Interviewer: The target is a DUF6036 domain-containing protein from Saprospiraceae, possibly just one domain of it.

Target sequence: MNIFLPDHTEILKAFNDHEVEYILIGGYAVIFHGYDRTTGDMDIWLKPDNENKLKIIVALGEVGYDDESLDELNNFDFTTAVMFYLGLEPQKIEFITKLSLLNFDESNARKTFCHIDDEFKVPVLHFNDLILSKFNTGRTKDKADIEELQKIKNRKDNQ

Starting minibinder: HKANYFGIYPEPRVKRLRKRLNIKTPEDVEKVAENYEKYKEEFKEEFGFEPRSKEDVEHLKDFL

Backbone model:
Amino acid sequence: MNIFLPDHTEILKAFNDHEVEYILIGGYAVIFHGYDRTTGDMDIWLKPDNENKLKIIVALGEVGYDDESLDELNNFDFTTAVMFYLGLEPQKIEFITKLSLLNFDESNARKTFCHIDDEFKVPVLHFNDLILSKFNTGRTKDKADIEELQKIKNRKDNQ
Amino acid sequence: HKANYFGIYPEPRVKRLRKRLNIKTPEDVEKVAENYEKYKEEFKEEFGFEPRSKEDVEHLKDFL
């Protein structure tokens, strides 16, 4: 089952084709881990280095994003914390290089995969890291996500 | 061409604008976001674009 919108799928395939290092986070990661709810945008955690930045720019260029936006993106240092977005809801995609409380290399080592088909898989934030990424953010939706994810884990542990 | 909507928020600029607007908590961000049109000049000075909705301002929660 493909949980992604077509425009989101196109970007993820381009990222995979260009060996972009990324981890799916946020609402889609929550849905993947079993809490079936609506989500507005796709949230991507990018490896914070400038070699990865160059791969991202090539991939987005092949998808058809405009040169002006990509040139502006290229001017920022990805070893620092930055967030950027492309598009508007319902097809908005948000990218960030830093998550509080988590380290990219460590979370990347723990990542799991959403297998869309035999040739297309998406790296997804590990269950525990996803909970940590939502911990103590003060947002009501994040608290609800934590509660429902924990209920899902408890049911799976009793099966 | 894909969508023309693009925004970029480097952490130092986010922190600088939060300090300029005396934002200390996520709730402070929400108050500013409800009145985002009031802050178009400050936002544009910092990020190079005006906020197009309260969602652009809500990104000031990132890195808190």
């Amino acid at each position: 089952m493909n949980i992604f919108l077509p425009d989101h799928t196109e970007i993820l395939k381009a990222f995979n084709d260009h060996e972009v290092e990324y981890i799916l986070i946020g609402g889609y990661a929550v849905i993947f881990h079993g809490y079936d709810r609506t989500t507005g945008d796709m949230d991507i955690w990018l490896k914070p280095d400038n070699e990865n930045k160059l791969k991202i720019i090539v991939a987005l260029g092949e998808v058809g994003y405009d040169d002006e936006s990509l040139d502006e993106l290229n001017n920022f240092d990805f070893t620092t914390a930055v967030m950027f977005y492309l598009g508007l809801e319902p097809q908005k995609i948000e990218f960030i290089t830093k998550l509080s409380l988590l380290n990219f290399d460590e979370s990347n080592a723990r990542k799991t995969f959403c297998h869309i088909d035999d040739e297309f898989k998406v790296p997804v934030l590990h269950f525990n890291d996803l909970i940590l990424s939502k911990f103590n953010t003060g947002r009501t939706k994040d608290k609800a996500d934590i509660e429902e994810l924990q209920k899902i884990k408890n049911r799976k542990d009793n099966q | 061409h894909k969508a023309n909507y693009f925004g970029i928020y480097p952490e130092p600029r986010v922190k600088r604008l939060r300090k300029r607007l005396n934002i200390k908590t996520p709730e402070d961000v929400e108050k500013v976001a409800e009145n985002y049109e009031k802050y178009k000049e400050e936002f544009k000075e910092e990020f190079g674009f005006e906020p197009r909705s309260k969602e652009d301002v809500e990104h000031l929660k990132d890195f808190l």

Where does the binder sit?

Designer: Its first strand pairs with the target's strand around M83 and Y85, and its third helix lies nearby. Every structure and binding outcome here is computed, with nothing measured. Mutations are always in the binder, and each mutant is compared with the template, the best design so far.

Interviewer: Take E11I with E55S. Binder E11 touches target A81 and forms a salt bridge with K98, while E55 bridges to target K92. Is predicted binding better or worse?

Designer: Far worse, with no reliable bound structure. Losing two charge pairs may explain it, but their effects can't be separated.

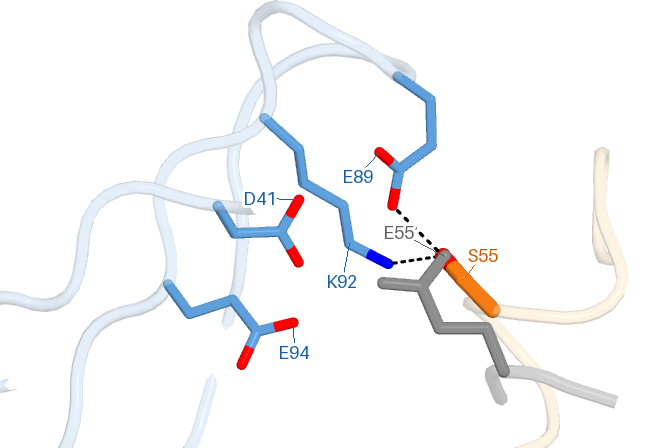
E55S beside target D41, E89, K92 and E94, with the old side chain gray, the new one orange and target residues blue. In every panel, a dashed line is a polar contact in that particular model; the text goes by what most predictions agree on, which may be fewer bonds.

Interviewer: Next, H1R with E11Q. H1 rests on target D66, and E11 pairs with target K98. Does this mutant hold on as well?

Designer: No, it is predicted to hold far less well. R1 only grazes target G64 and Y65. Q11 hydrogen-bonds to target A81 but has no charge to offer K98. Either mutation could be responsible.

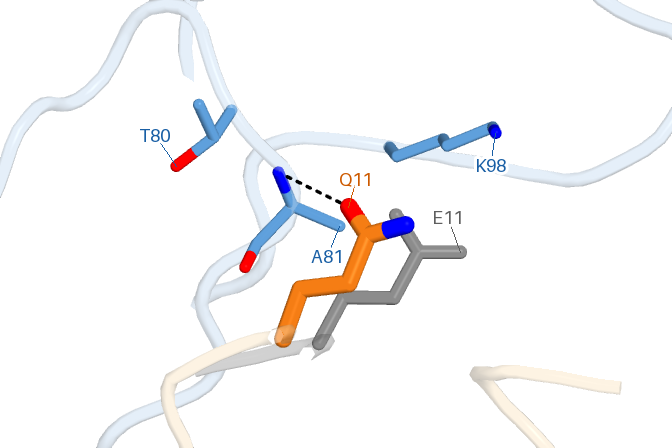
E11Q with target T80, A81 and K98.

Interviewer: Summarise the effect of V14A with R52A. V14 has no consistent target contact, and R52 hydrogen-bonds to target Y85.

Designer: Greatly reduced predicted binding, with no dependable placement. Alanine can't make that side-chain bond, though V14A might also disturb the binder's first helix.

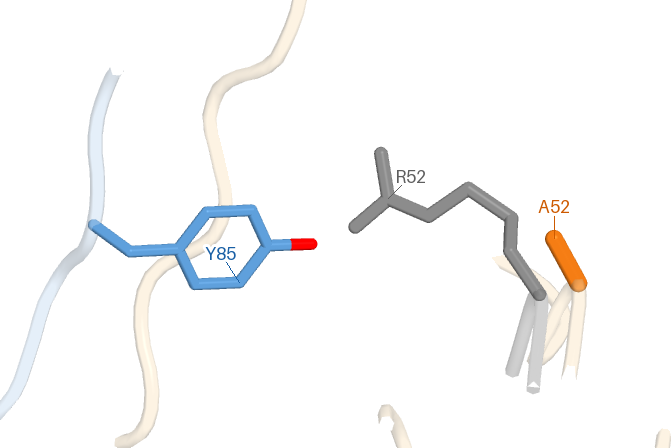
R52A with target Y85.

Interviewer: Does binding get worse or better with F6L and Y9H? F6 nestles among target S69, E72, L73, F84 and L86, and Y9 lies against target M83 and Y85.

Designer: Much worse, most likely, as no convincing complex is predicted. Both strand residues shrink, perhaps leaving too little nonpolar surface to bury.

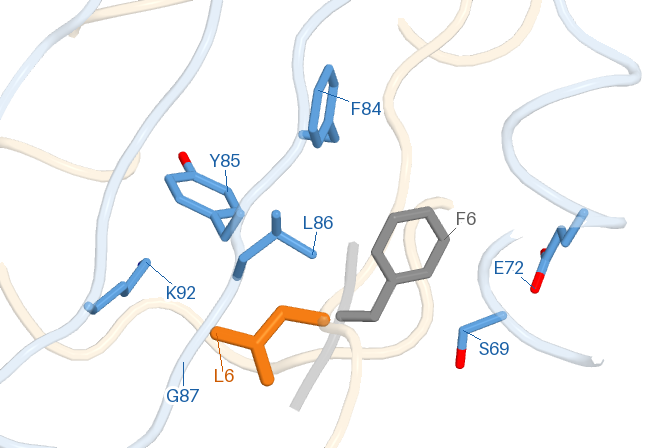
F6L with target S69, E72, F84 and L86.

Interviewer: How about Y5H with E11D? Y5 covers target G87 and L88, and E11 reaches target K98.

Designer: Far worse in the prediction, and the binder's position is uncertain. Aspartate keeps the charge with less reach, and histidine offers a smaller ring. Either might matter.

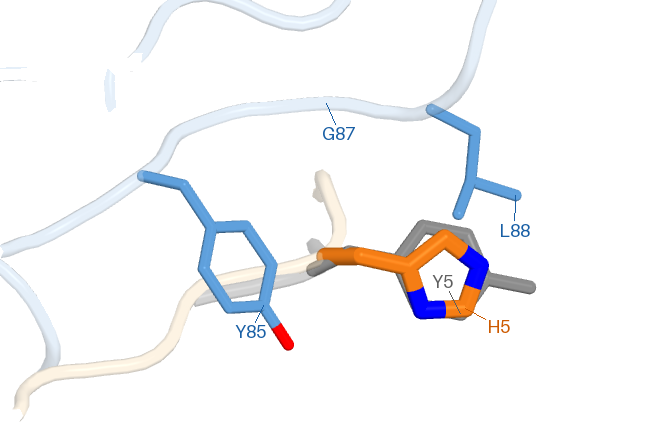
Y5H with target Y85, G87 and L88.

Interviewer: Does E11A alone hold on as well, given the glutamate's contacts with target A81 and K98?

Designer: No, its modelled grip is much weaker. A11 keeps the backbone hydrogen bond to A81, but the K98 bridge goes, as do binder D56 and H59's contacts with target Y85. The glutamate side chain itself seems important, consistent with the earlier mutants here.

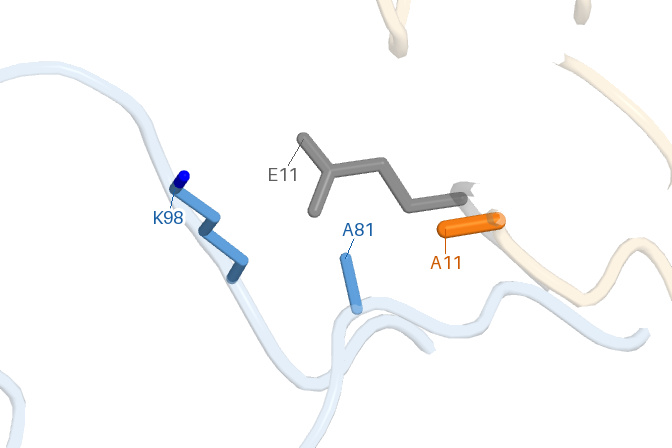
E11A with target A81 and K98.

Interviewer: What follows from K2A with P10A? K2 forms a salt bridge with target E10 and lies along V63, G64 and Y65. P10 touches target F76.

Designer: A large drop in predicted binding. A10 still touches F76, while A2 merely brushes Y65. That points toward the lysine, although removing proline could also loosen the backbone.

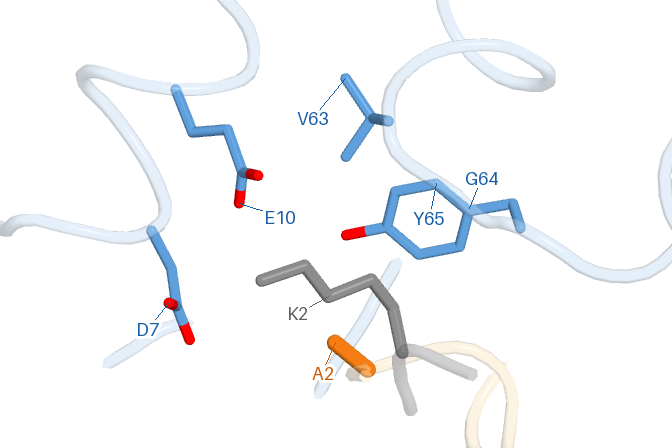
K2A with target E10, V63, G64 and Y65.

Interviewer: F49 grazes target Y85, and D62 grazes target M83. Worse or better with F49D and D62N?

Designer: Much worse, with no credible complex predicted. Such faint contacts don't explain it. Replacing phenylalanine with a charge might upset the binder's own packing.

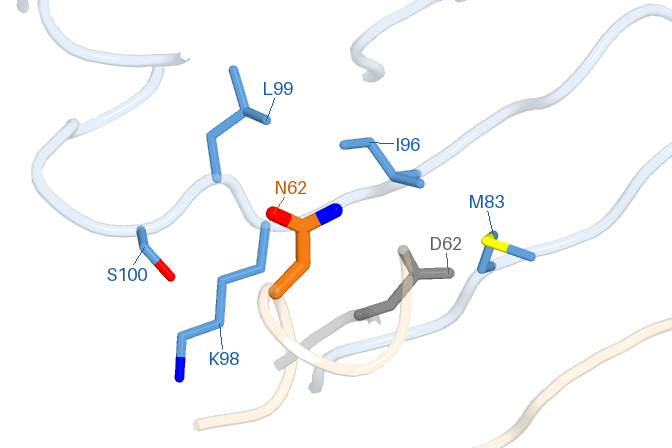
D62N with target M83, I96, K98 and S100.

Interviewer: G7 makes a backbone hydrogen bond with target Y85. Where does G7A leave binding?

Designer: Worse, by the prediction. The bond survives and the new methyl touches Y85, but binder E11 loses target K98 and binder F63 loses target I96. Even a methyl may nudge the paired strands out of position.

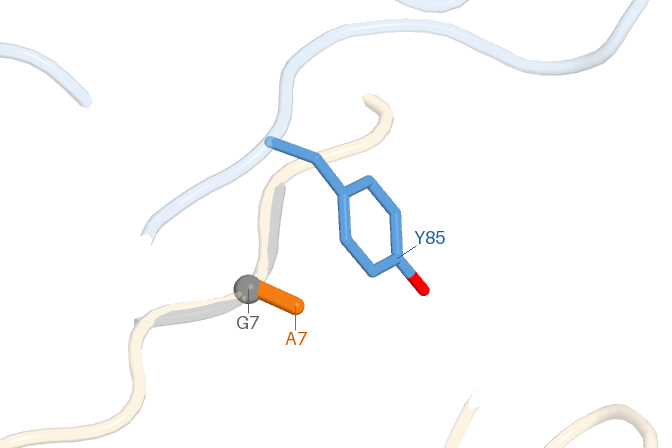
G7A with target Y85.

Interviewer: F6 sits in the pocket around target L73, F84 and L86. Does F6T hold on as well?

Designer: No, it is expected to hold less well. T6 leaves those contacts behind and only skims target Y85. Threonine is probably too small to fill the space.

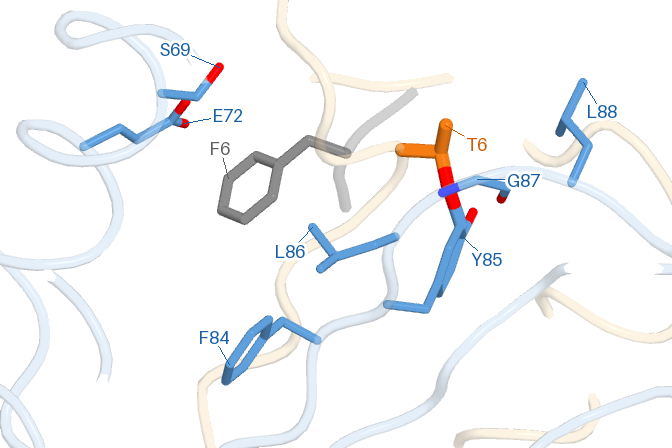
F6T with target S69, E72, F84, Y85 and L86.

Interviewer: Summarise F6M with H59F. F6 occupies that pocket, while H59 touches target M83, Y85 and E94 and hydrogen-bonds to K92.

Designer: Sharply reduced predicted binding, without a trustworthy bound arrangement. Methionine lacks the flat ring, and phenylalanine lacks histidine's hydrogen-bonding nitrogens. I can't apportion the loss.

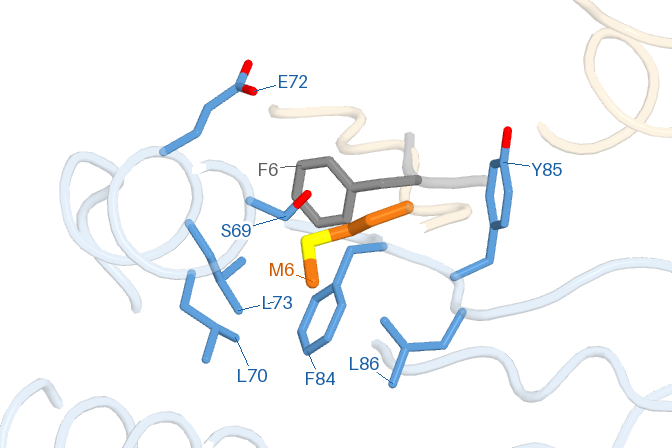
F6M with target S69, E72, L73, F84 and L86.

Interviewer: And F6W, putting a larger ring against target L73, F84 and L86?

Designer: Worse, most likely. In the model, W6 touches target S69, L73 and L86 but misses E72 and F84, and binder I8 and F63 lose target V82. The larger ring apparently doesn't seat as well.

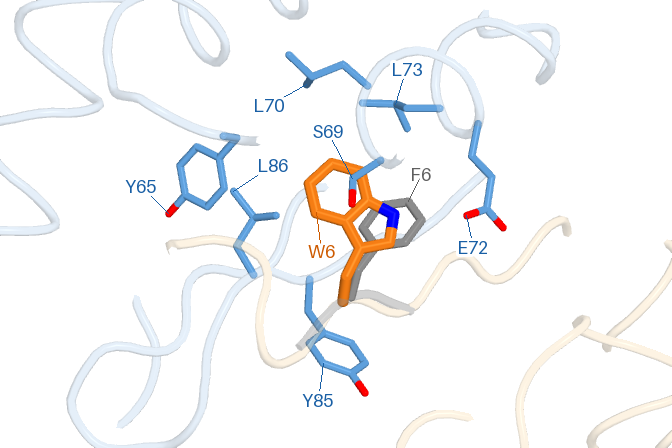
F6W with target S69, E72, L73 and L86.

Interviewer: R52 hydrogen-bonds to target Y85. Is R52Q better or worse?

Designer: Predicted to be far worse. Q52 makes no lasting target contact, and binder D56 and H59 also let go of Y85. Arginine's reach and charge may organise this cluster, which would fit the R52A mutant too.

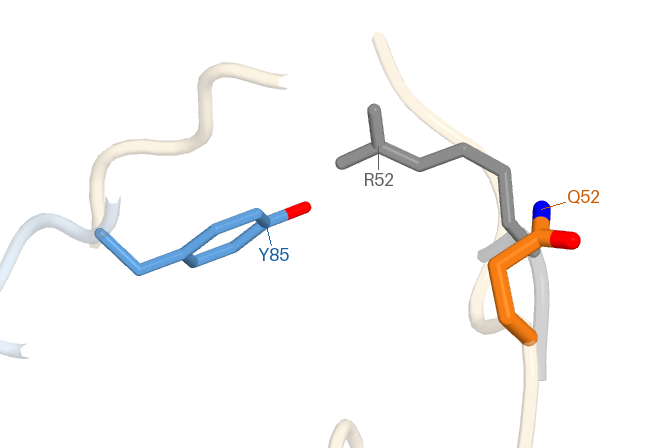
R52Q with target Y85.

Interviewer: Does F6N keep the hold, with an amide replacing the ring beside target L73 and F84?

Designer: No, the computed hold is far weaker. N6 only brushes target Y85, L86 and G87. A small polar group seems poorly suited to this largely nonpolar pocket.

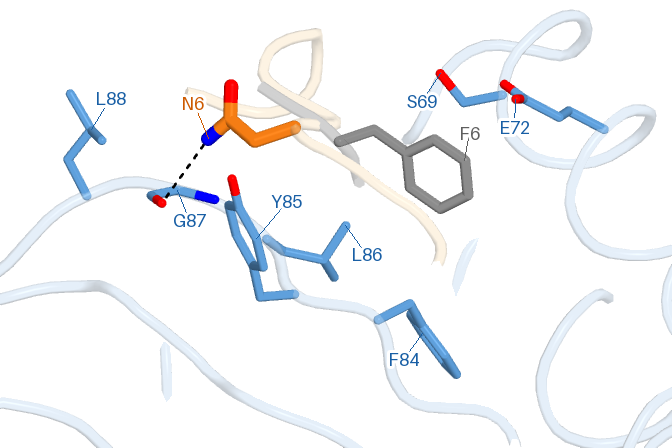
F6N with target F84, Y85, L86 and G87.

Interviewer: What is the consequence of D62E, where the aspartate just grazes target M83?

Designer: Enhanced predicted binding, so this mutant becomes the template. E62 settles against M83 and forms a salt bridge with target R139. The extra methylene probably supplies the reach, outweighing the nearby negative charge of target E94.

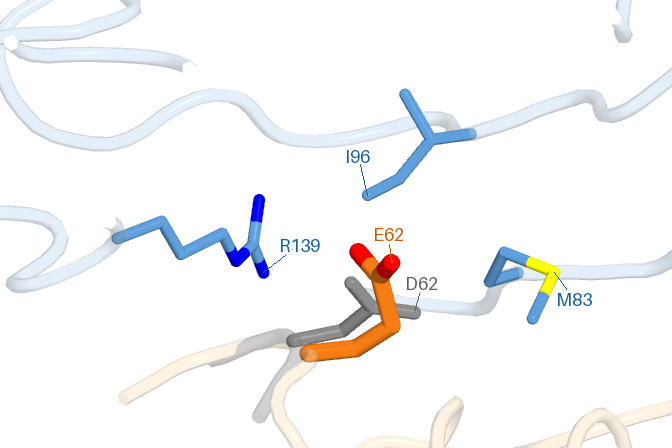
D62E with target M83, I96 and R139.

Interviewer: On that template, worse or better with I8F and H59Q? I8 contacts target F76, V82 and F84, and H59 sits by target M83, Y85, K92 and E94.

Designer: Much worse, with no well-defined complex predicted. Phenylalanine could crowd the strand's contacts, or glutamine could pack less well than histidine's ring.

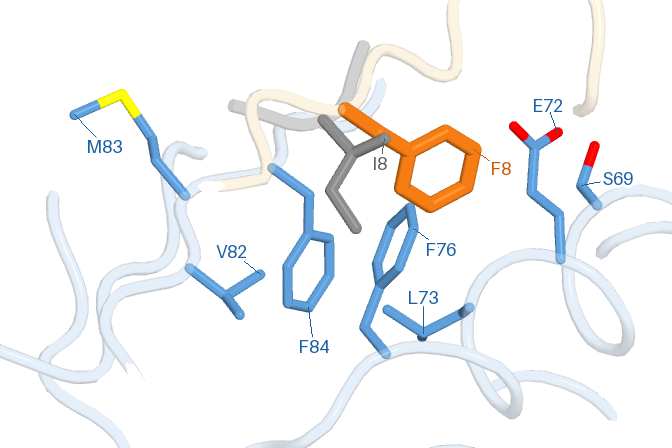
I8F with target L73, F76, V82 and F84.

Interviewer: Now N4G with K61W. N4 has no regular target contact, and K61 skims target R139. Better or worse?

Designer: Better in the prediction, and both mutations join the template. G4 just brushes target D66. W61 hydrogen-bonds to target T137's backbone and lies against R139, while binder P26 gains contact with R139 and binder L64 with target S100. An aromatic ring plausibly suits arginine better than another positive charge, but neither mutation is isolated.

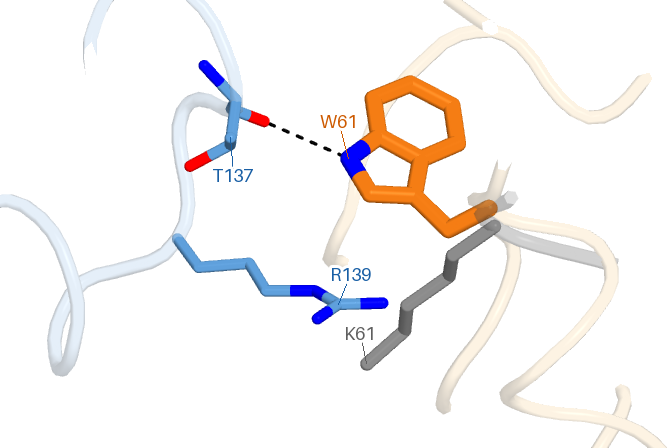
K61W with target T137 and R139.

Interviewer: With G4 only brushing target D66, does G4H hold on as well?

Designer: Yes, about as well in the model, so the template keeps glycine. H4 only grazes target D66 and S69, suggesting this side chain contributes little.

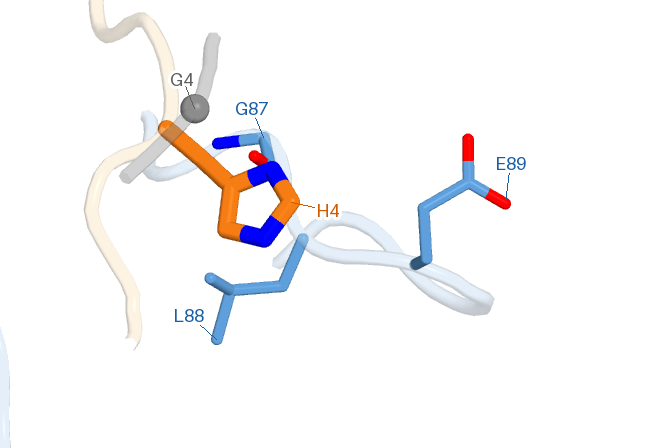
G4H with target G87, L88 and E89.

Interviewer: Which design comes out best overall?

Designer: The one carrying N4G, K61W and D62E. It is predicted to bind better than the start, with a confidently modelled interface, although E62's bridge to target R139 doesn't persist in it.

Final sequence: HKAGYFGIYPEPRVKRLRKRLNIKTPEDVEKVAENYEKYKEEFKEEFGFEPRSKEDVEHLWEFL

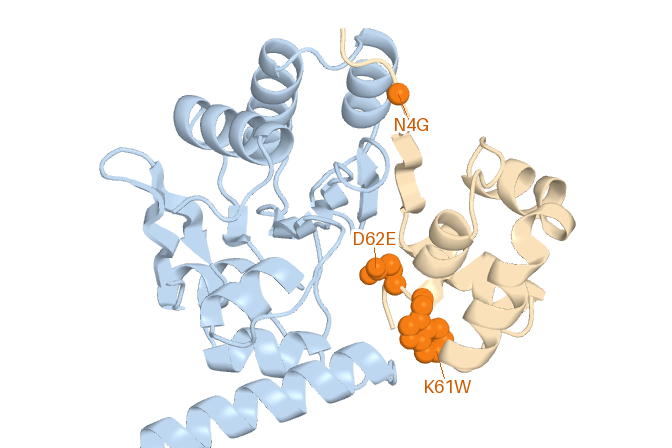
The final complex, with the target pale blue, the binder pale orange and side chains that differ from the start as orange spheres.

Interviewer: So what does this target want from a binder?

Designer: The predictions favor a closely paired strand, with phenylalanine at binder position 6 in the pocket by target L73, F84 and L86, and glycine at 7 against target Y85. They favor glutamate at binder 11 for target K98 and arginine at 52 for target Y85. Binder K2, Y5, I8, Y9, E55 and H59 also carry the interface, though they change only in double mutants, so their individual importance is less certain.

The predicted gains come with glutamate at binder 62 and, alongside N4G, tryptophan at 61 facing target T137 and R139. Position 4 accepts glycine or histidine. The models argue against a smaller, polar or bulkier residue at 6, even a methyl at 7, and removing the long charged side chains at 11 and 52.